Biochemist: Which surface does this minibinder cover on its target, a DUF4352 domain-containing protein from Jiangellaceae?

The target is: MSAPGWWRRNRWGLVALPVAAAAALAASSYRVEDYWWLEKPRDLADGSRGEWVEFSASQYDRTGDVPFTVRVRLDEVRTASAPFGSEDPLELPDGVQAVAVDLTLAAAPDVPLAGCSLVLRDADGTEYEYQSSSPSISQATSPCVPPDARGPELDLFEGLDPDTGPRRPDEWAVSPVVLLPEGVEVTQVLLSWGPPDGLLISAG

The starting binder is: NEEKVEKVEEILDIVLEYIKNLGVGRYYDELVEYMYVILYDVEENGKLSEDEYKELYRLLRANGFNEYESKKILERIKKALQ

Folding the sequences together gives this model.
Amino acid sequence: MSAPGWWRRNRWGLVALPVAAAAALAASSYRVEDYWWLEKPRDLADGSRGEWVEFSASQYDRTGDVPFTVRVRLDEVRTASAPFGSEDPLELPDGVQAVAVDLTLAAAPDVPLAGCSLVLRDADGTEYEYQSSSPSISQATSPCVPPDARGPELDLFEGLDPDTGPRRPDEWAVSPVVLLPEGVEVTQVLLSWGPPDGLLISAG
Amino acid sequence: NEEKVEKVEEILDIVLEYIKNLGVGRYYDELVEYMYVILYDVEENGKLSEDEYKELYRLLRANGFNEYESKKILERIKKALQ
């Protein structure tokens, strides 16, 4: 009785109700700011804008650690006038700017790269994480692979899932957009495919 | 709703297995406790509210999943409940 599955054996009505109530109460009582912290990468490789950086790390799947290598170049951090792939101007709330991060990546076509995080840092060390533009909380998009040729995916449930769509190019560009307060100057870009490893690139 | 509970429980077991292999942090117990809430509501209603998806998202992020991974887990749960 050491795994979560044991509650299935004990889910008869009277037992299930008290457990659910206790869990809801405990979850409420644990809501302080430190409960929504993300674990940050701590083993950082360094790079500079315009420079190709070869980054090697591992991603976990159900069979263990899966090593990978990707080459990354930060081309530009710029004010975005339109969403990636659109000619229509962005409409932004007052006090908000959109920043495009122009990246070029290269990897073998069989390397799963969709599961990345992208974070911008300013001069004060404040961080602004990329969030997908999808309105659905359950619709995943990636800032690191082409949206129409994502390549294979390291699926948490199925392991390496070969993509049946168009083959990902050996080298590709992406321009994810991050919303942040006006006047913020981005000084660094952080990429990671899971802790502890990350790639920190100077924007300047 | 027993079939839906079994599907969701399997998903959640795999999530907990991943966390155990990557290293259990200080928010593990909170996630497990909320998983009881999830399973109870699936048994009772056969579905989850948007607020429950949002709370599960926050707890997954607190346990080391990035945005992409967290949304993939939620997508799998949503499909299991469809």

Structural biologist: It covers the target's W6 and W7, a patch around Y60, loops around G115 and I137, and the stretch from E153 to E158, where hydrophobic and acidic side chains mix. All structures and binding effects here are computed, and none has been checked by experiment. Each mutant is built on the incumbent, the best design so far, and compared with it.

Biochemist: What would you expect from the binder mutations R26E, R61K and R76M?

Structural biologist: Expect weaker binding, likely. Loop residue 26 loses the target's W37, while K61 in helix 3 keeps the salt bridge to target E129. In helix 4, M76 still touches target F157 but, being uncharged, cannot pair with E158. Either loss could matter, and the binder also shifts.

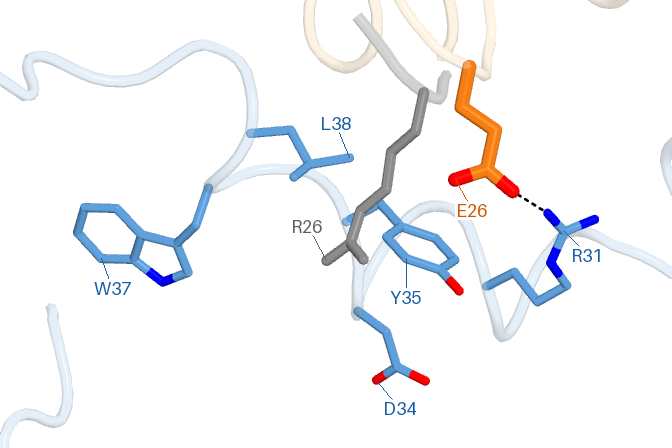
R26E near target R31, Y35 and W37, with the old side chain gray, the new one orange and target residues blue. Here and below, any dashes link polar atoms that lie close in one sampled model; a bond that most other predictions lack is treated as absent in the text.

Biochemist: True or false: Y18V with Y68F changes binding very little.

Structural biologist: False; predicted binding deteriorates sharply. In the incumbent, Y18 in helix 1 lies against target Y60, D61, R62 and L156, and Y68 in helix 4 nestles among loops, hydrogen-bonding to target E153. The mutant cannot be placed reliably, so its contacts are unknown. Valine's short reach or phenylalanine's missing hydroxyl may be responsible.

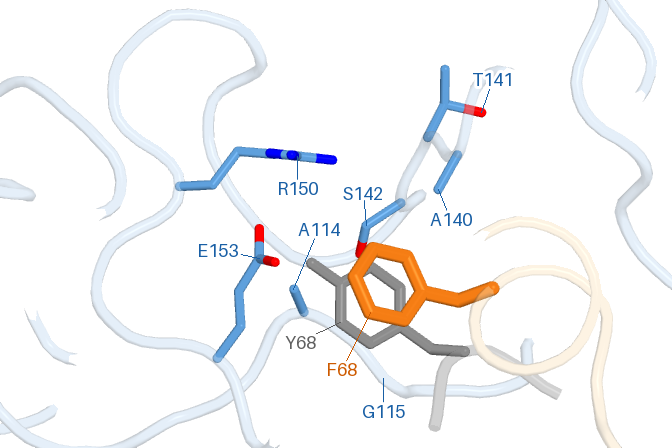
Y68F among target A114, G115, A140, R150 and E153.

Biochemist: Tell me whether the E9L, K71V mutant gains or loses affinity.

Structural biologist: Neither; predicted affinity is about unchanged. L9 in helix 1 keeps target W7 and trades G5 for P4 and W6. V71 in helix 4 retains target I137, Q139 and A140 but loses the hydrogen bond to S132. The starting design remains the incumbent.

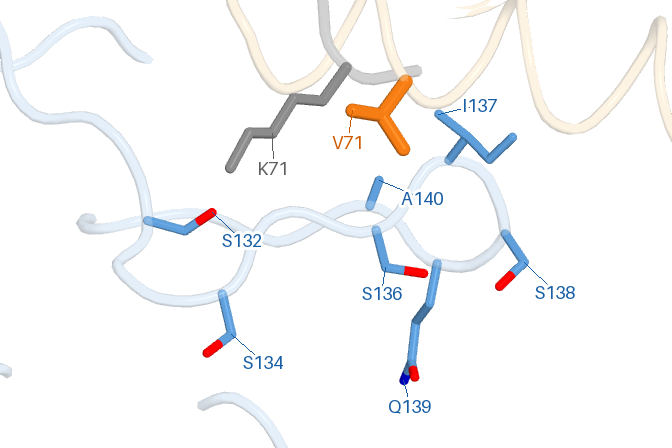
K71V beside target S132, I137, Q139 and A140.

Biochemist: What should I expect from I11M with R76K?

Structural biologist: Expect stronger binding, probably. Residue 11 in helix 1 touches target F157 before and after. K76 preserves arginine's contacts with target F157 and E158 and adds a salt bridge to D155. Lysine may fit that acidic patch better, though the binder shifts and neither mutation is isolated. Both carry forward.

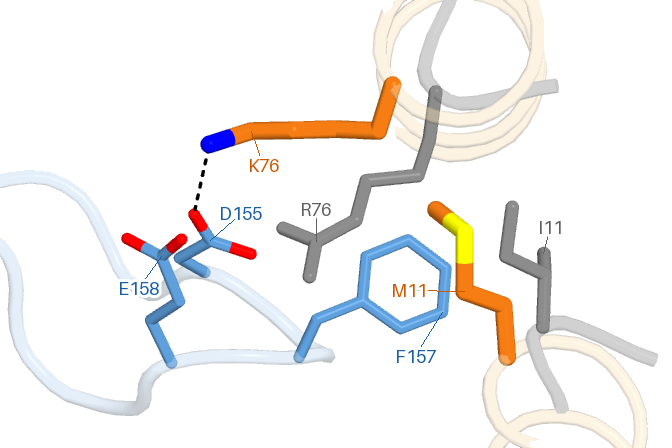
R76K and I11M with target D155, F157 and E158.

Biochemist: True or false: D13N with K78V makes little difference.

Structural biologist: True, as modelled. In helix 1, residue 13 gives up its hydrogen bond and packing with target W6, while residue 78 in helix 4 only grazes target S138 either way. New contacts elsewhere, with target L156 and E39, may compensate.

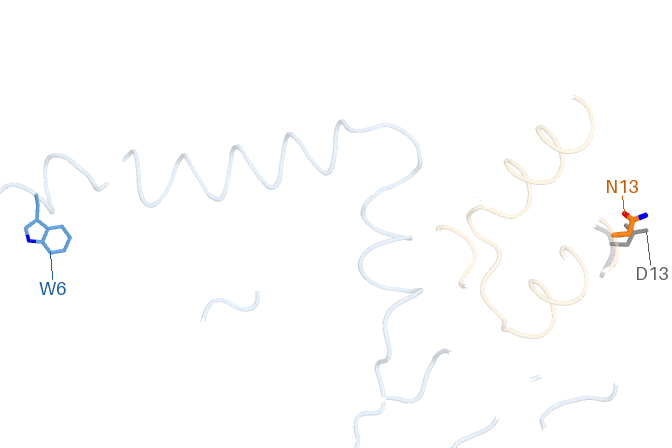
D13N next to target W6.

Biochemist: Does the V15I, N21H, E75Q mutant gain or lose affinity?

Structural biologist: It gains predicted affinity and becomes the incumbent. In helix 1, I15 stays on target F157, and H21 stays on target Y60 without asparagine's hydrogen bond. In helix 4, E75 simply rests on target S138, whereas Q75 hydrogen-bonds to the backbone of I137 and S138. An amide can donate to backbone carbonyls, which plausibly helps, but the mutations come together and the binder moves.

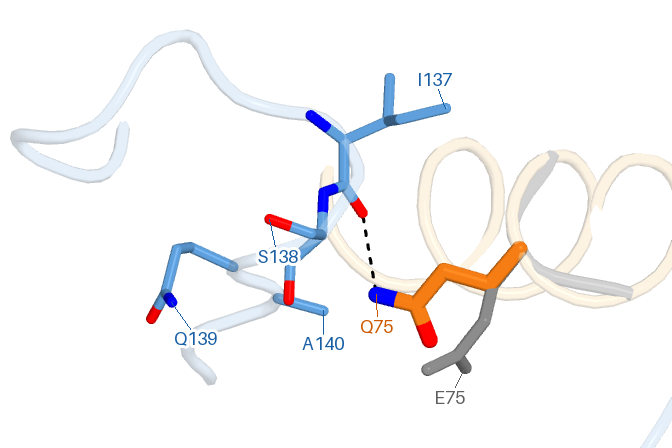
E75Q with target I137 and S138, the old binder overlaid on the new pose.

Biochemist: What would you expect if V37E and Y53F were applied?

Structural biologist: Expect roughly unchanged binding. Residue 37 in helix 2 has no lasting target contact in either form. F53 in helix 3 meets target I137 as tyrosine does, suggesting that the hydroxyl is dispensable.

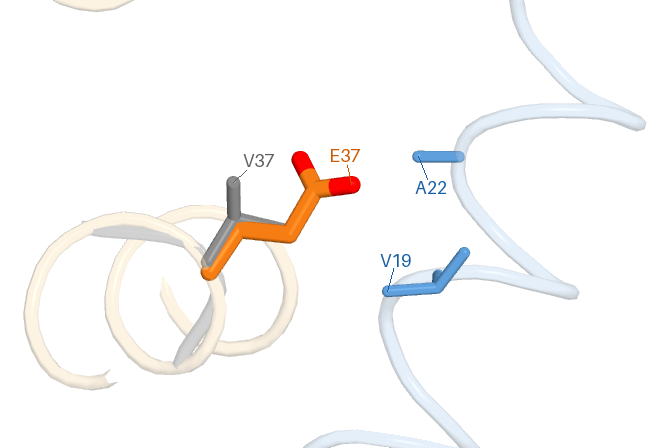
V37E with target V19 and A22, the old binder overlaid on the new pose.

Biochemist: True or false: pairing V37E with D51S changes binding very little.

Structural biologist: True, by prediction. The binder shifts, but neither residue 37 nor residue 51, in helix 3, engages the target consistently before or after.

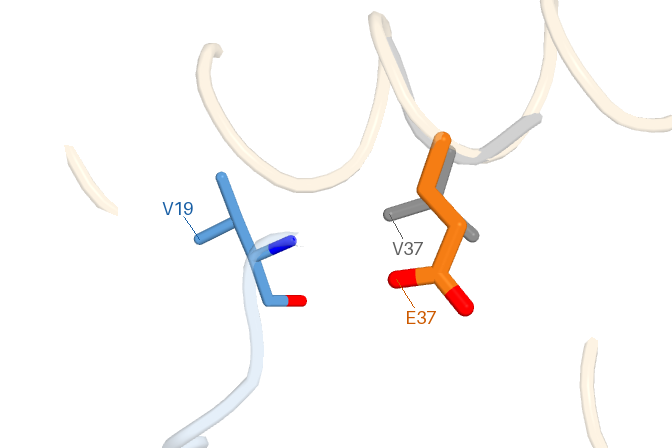
V37E with target V19, the old binder overlaid on the new pose.

Biochemist: Tell me whether L22N with G25S gains or loses affinity.

Structural biologist: Neither; computed affinity holds about level. N22 in helix 1 finds target P195, where leucine has no regular partner. In the following loop, G25 skims target Y35 and E39, while S25 settles on Y35. Binder R26 loses target W36, perhaps offsetting those gains.

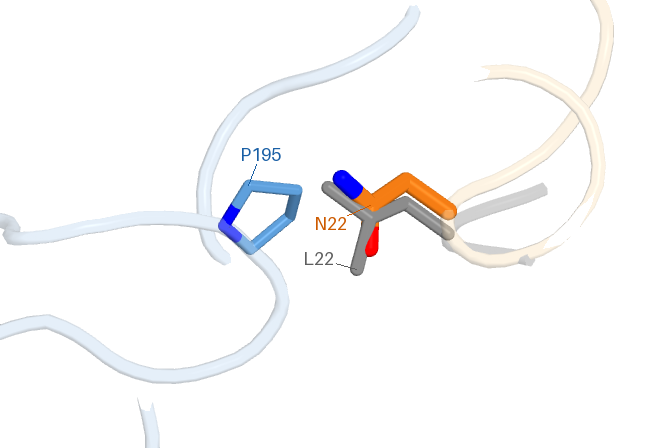
L22N beside target P195, the old binder overlaid on the new pose.

Biochemist: What would you expect from R26P with V37E?

Structural biologist: Expect much the same binding. R26 lies against target Y35 and W36, and its backbone hydrogen-bonds to E39. Proline gives that up and merely brushes target W37, while residue 37 of the binder stays unengaged. The contacts don't explain why this is tolerated.

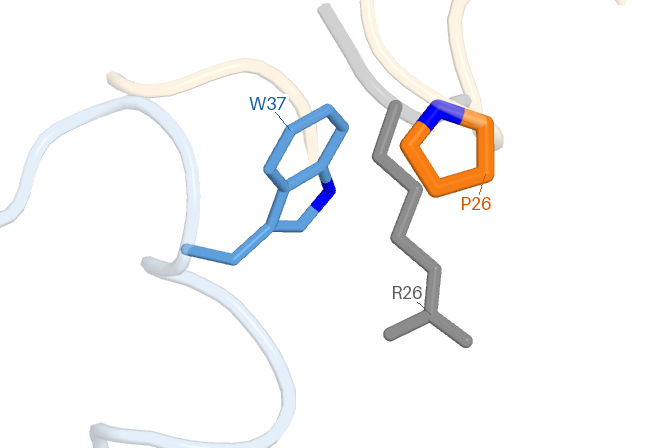
R26P near target W37, the old binder overlaid on the new pose.

Biochemist: True or false: V24F, E67R and E69R together change binding very little.

Structural biologist: True, in the prediction. Loop residue 24 loses target E39. In helix 4, R67 exchanges hydrogen bonding with target S132 for a salt bridge to E129, and residue 69 goes from grazing target G115 to bonding with the Y60 backbone. These trades may cancel.

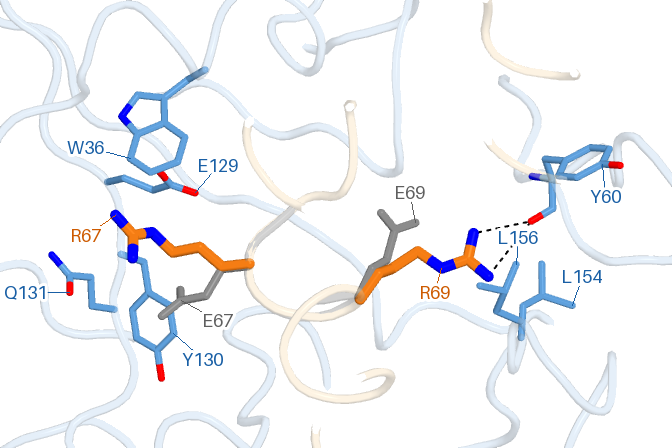
E67R and E69R with target Y60, E129 and Q131, the old binder overlaid on the new pose.

Biochemist: Does G25S with D41E gain or lose affinity?

Structural biologist: Neither; modelled affinity is similar. Here S25 drops glycine's faint contacts with target Y35 and E39, and residue 41 in helix 2 has no stable partner with either acidic side chain.

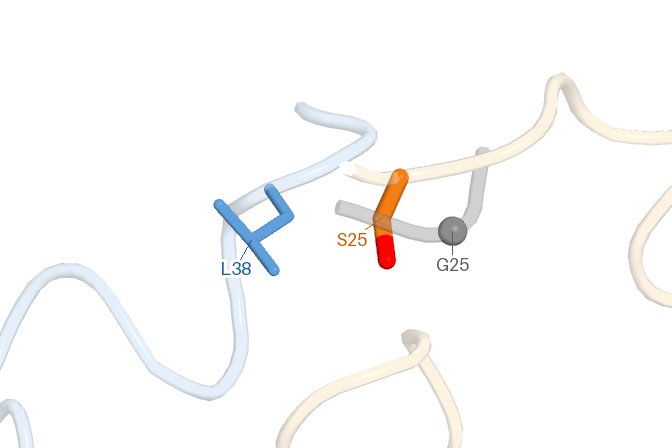
G25S near target L38, the old binder overlaid on the new pose.

Biochemist: What should I expect from E67Q with E69D?

Structural biologist: Expect roughly unchanged binding. Q67 leaves target Q131 and S132 and hydrogen-bonds to the T141 backbone, while residue 69 still just skims target G115. Position 67 seems able to use different polar partners.

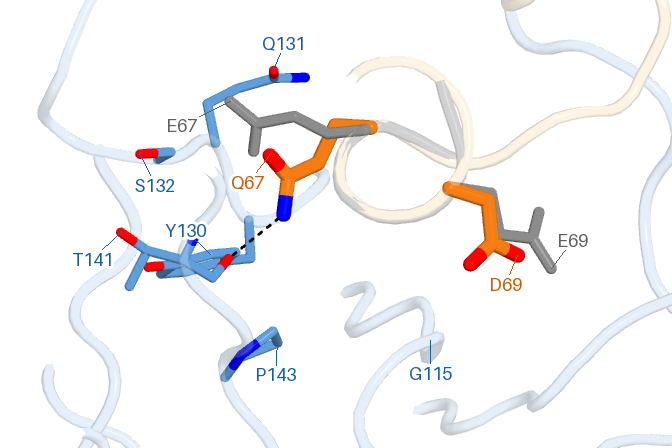
E67Q and E69D with target G115, S132 and T141, the old binder overlaid on the new pose.

Biochemist: True or false: H21W, A62N and N66H leave binding much as it is.

Structural biologist: True, as computed. W21 keeps a ring against target Y60, and N62 in helix 3 loses only a glancing contact with target E39. Loop residue 66 swaps hydrogen bonds to target G115, C116 and S117 for packing on the same residues, possibly an even exchange.

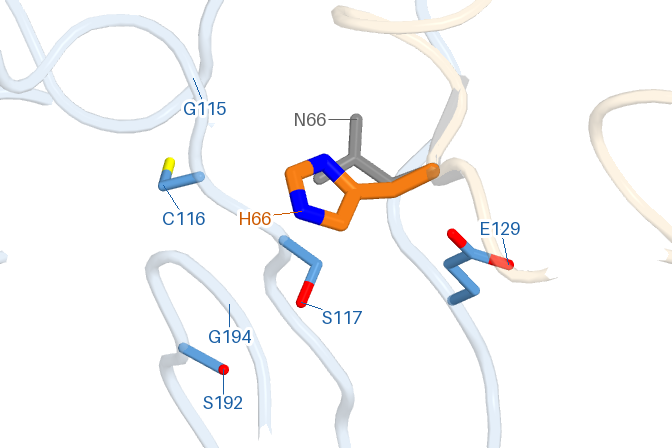
N66H against target G115, C116 and S117, the old binder overlaid on the new pose.

Biochemist: Tell me whether the R26P, E30D, V37E mutant gains or loses affinity.

Structural biologist: Neither; predicted affinity hardly moves. P26 rests on target W37 in place of Y35, W36 and E39, a reasonable match of proline with an aromatic ring. Binder positions 30 and 37, in helix 2, make no persistent contact before or after.

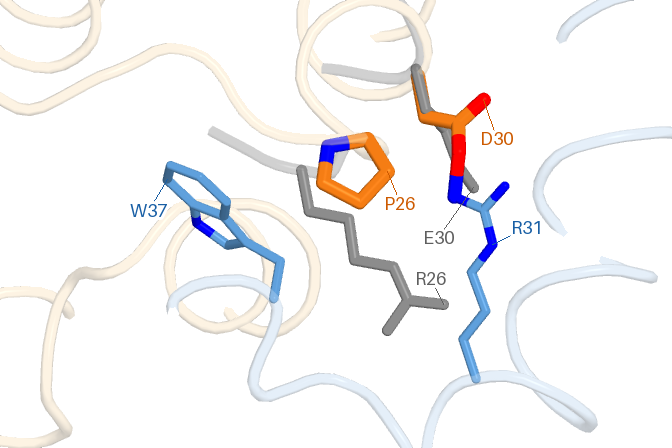
R26P and E30D with target R31 and W37, the old binder overlaid on the new pose.

Biochemist: What would you expect from F65I with K71R?

Structural biologist: Expect stronger binding, probably. Loop residue 65 loses a marginal contact with target L156. R71 keeps lysine's hydrogen bonds to the target backbone at S136 and Q139, drops those to S132 and S134, and packs against S132 and Q139 as well as I137 and A140. Its broad guanidinium group may cover this loop better. The binder also shifts, bringing its Y57 onto target I137 and its L74 and K78 onto S138, so the credit is uncertain. Both mutations join the incumbent.

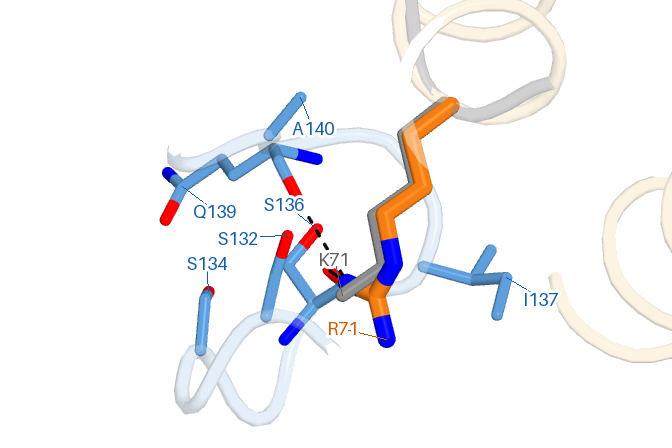
K71R among target S132, S136, I137 and Q139, the old binder overlaid on the new pose.

Biochemist: True or false: E9K with E43D changes binding very little.

Structural biologist: True, by prediction. K9 loses glutamate's packing on target W7 and its salt bridge to R8, while residue 43 in helix 2, previously unengaged, just reaches target W12. That salt bridge appears dispensable.

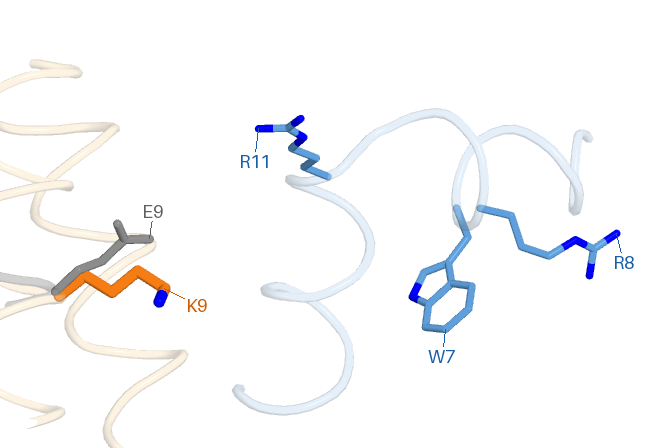
E9K near target W7, R8 and R11.

Biochemist: Does Y18K with E33D gain or lose affinity?

Structural biologist: Neither; expected affinity is about the same. K18 touches target Y60 and L156 as tyrosine does, its long hydrocarbon stem perhaps substituting for the ring. Residue 33 in helix 2 finds no steady partner either way.

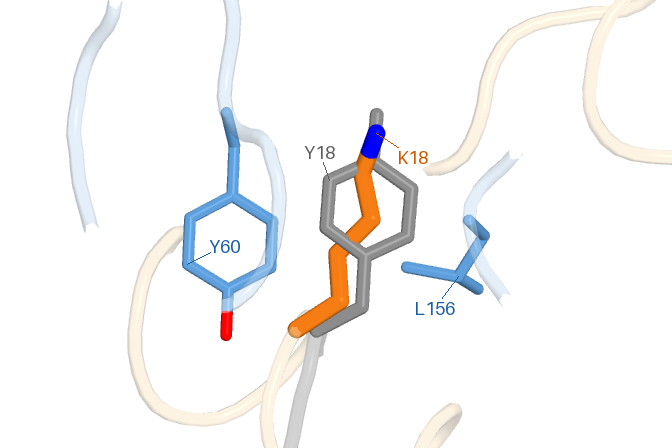
Y18K with target Y60 and L156.

Biochemist: Which design comes out best overall?

Structural biologist: The incumbent carrying I11M, V15I, N21H, F65I, K71R, E75Q and R76K. It is predicted to bind far better than the start, with a confidently modelled interface.

Its sequence is: NEEKVEKVEEMLDIILEYIKHLGVGRYYDELVEYMYVILYDVEENGKLSEDEYKELYRLLRANGINEYESRKILQKIKKALQ

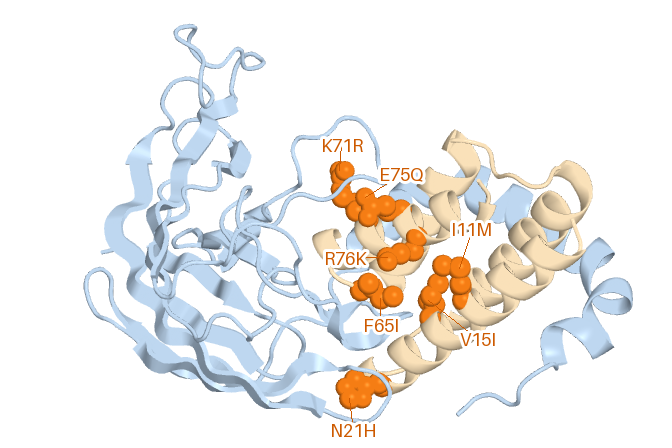
The final complex, with the target pale blue, the binder pale orange and side chains that differ from the start as orange spheres.

Biochemist: So what does this target want from a binder?

Structural biologist: The predictions favor hydrophobic cover for target F157 from binder M11, I14, I15 and I73, and for target W7 from binder L16, M35, Y36 and L39. Along helix 4, they favor lysines at 72 and 76 facing target E153 and D155, with arginine at 71 and glutamine at 75 against the target loop around I137. Each gain comes from combined mutations, so these individual preferences are inferences.

They disfavor combining valine at binder position 18 with phenylalanine at 68. Since lysine is tolerated at 18 in a later incumbent, the cautious choice is a long side chain there and tyrosine at 68, hydrogen-bonding to target R150 and E153. They also disfavor R26E, R61K and R76M together, which suggests keeping a positive charge at 76. Binder positions 9, 66 and 67 tolerate the alternatives tried, and mutants altering unengaged positions such as 37, 41 and 51 bring no predicted gain.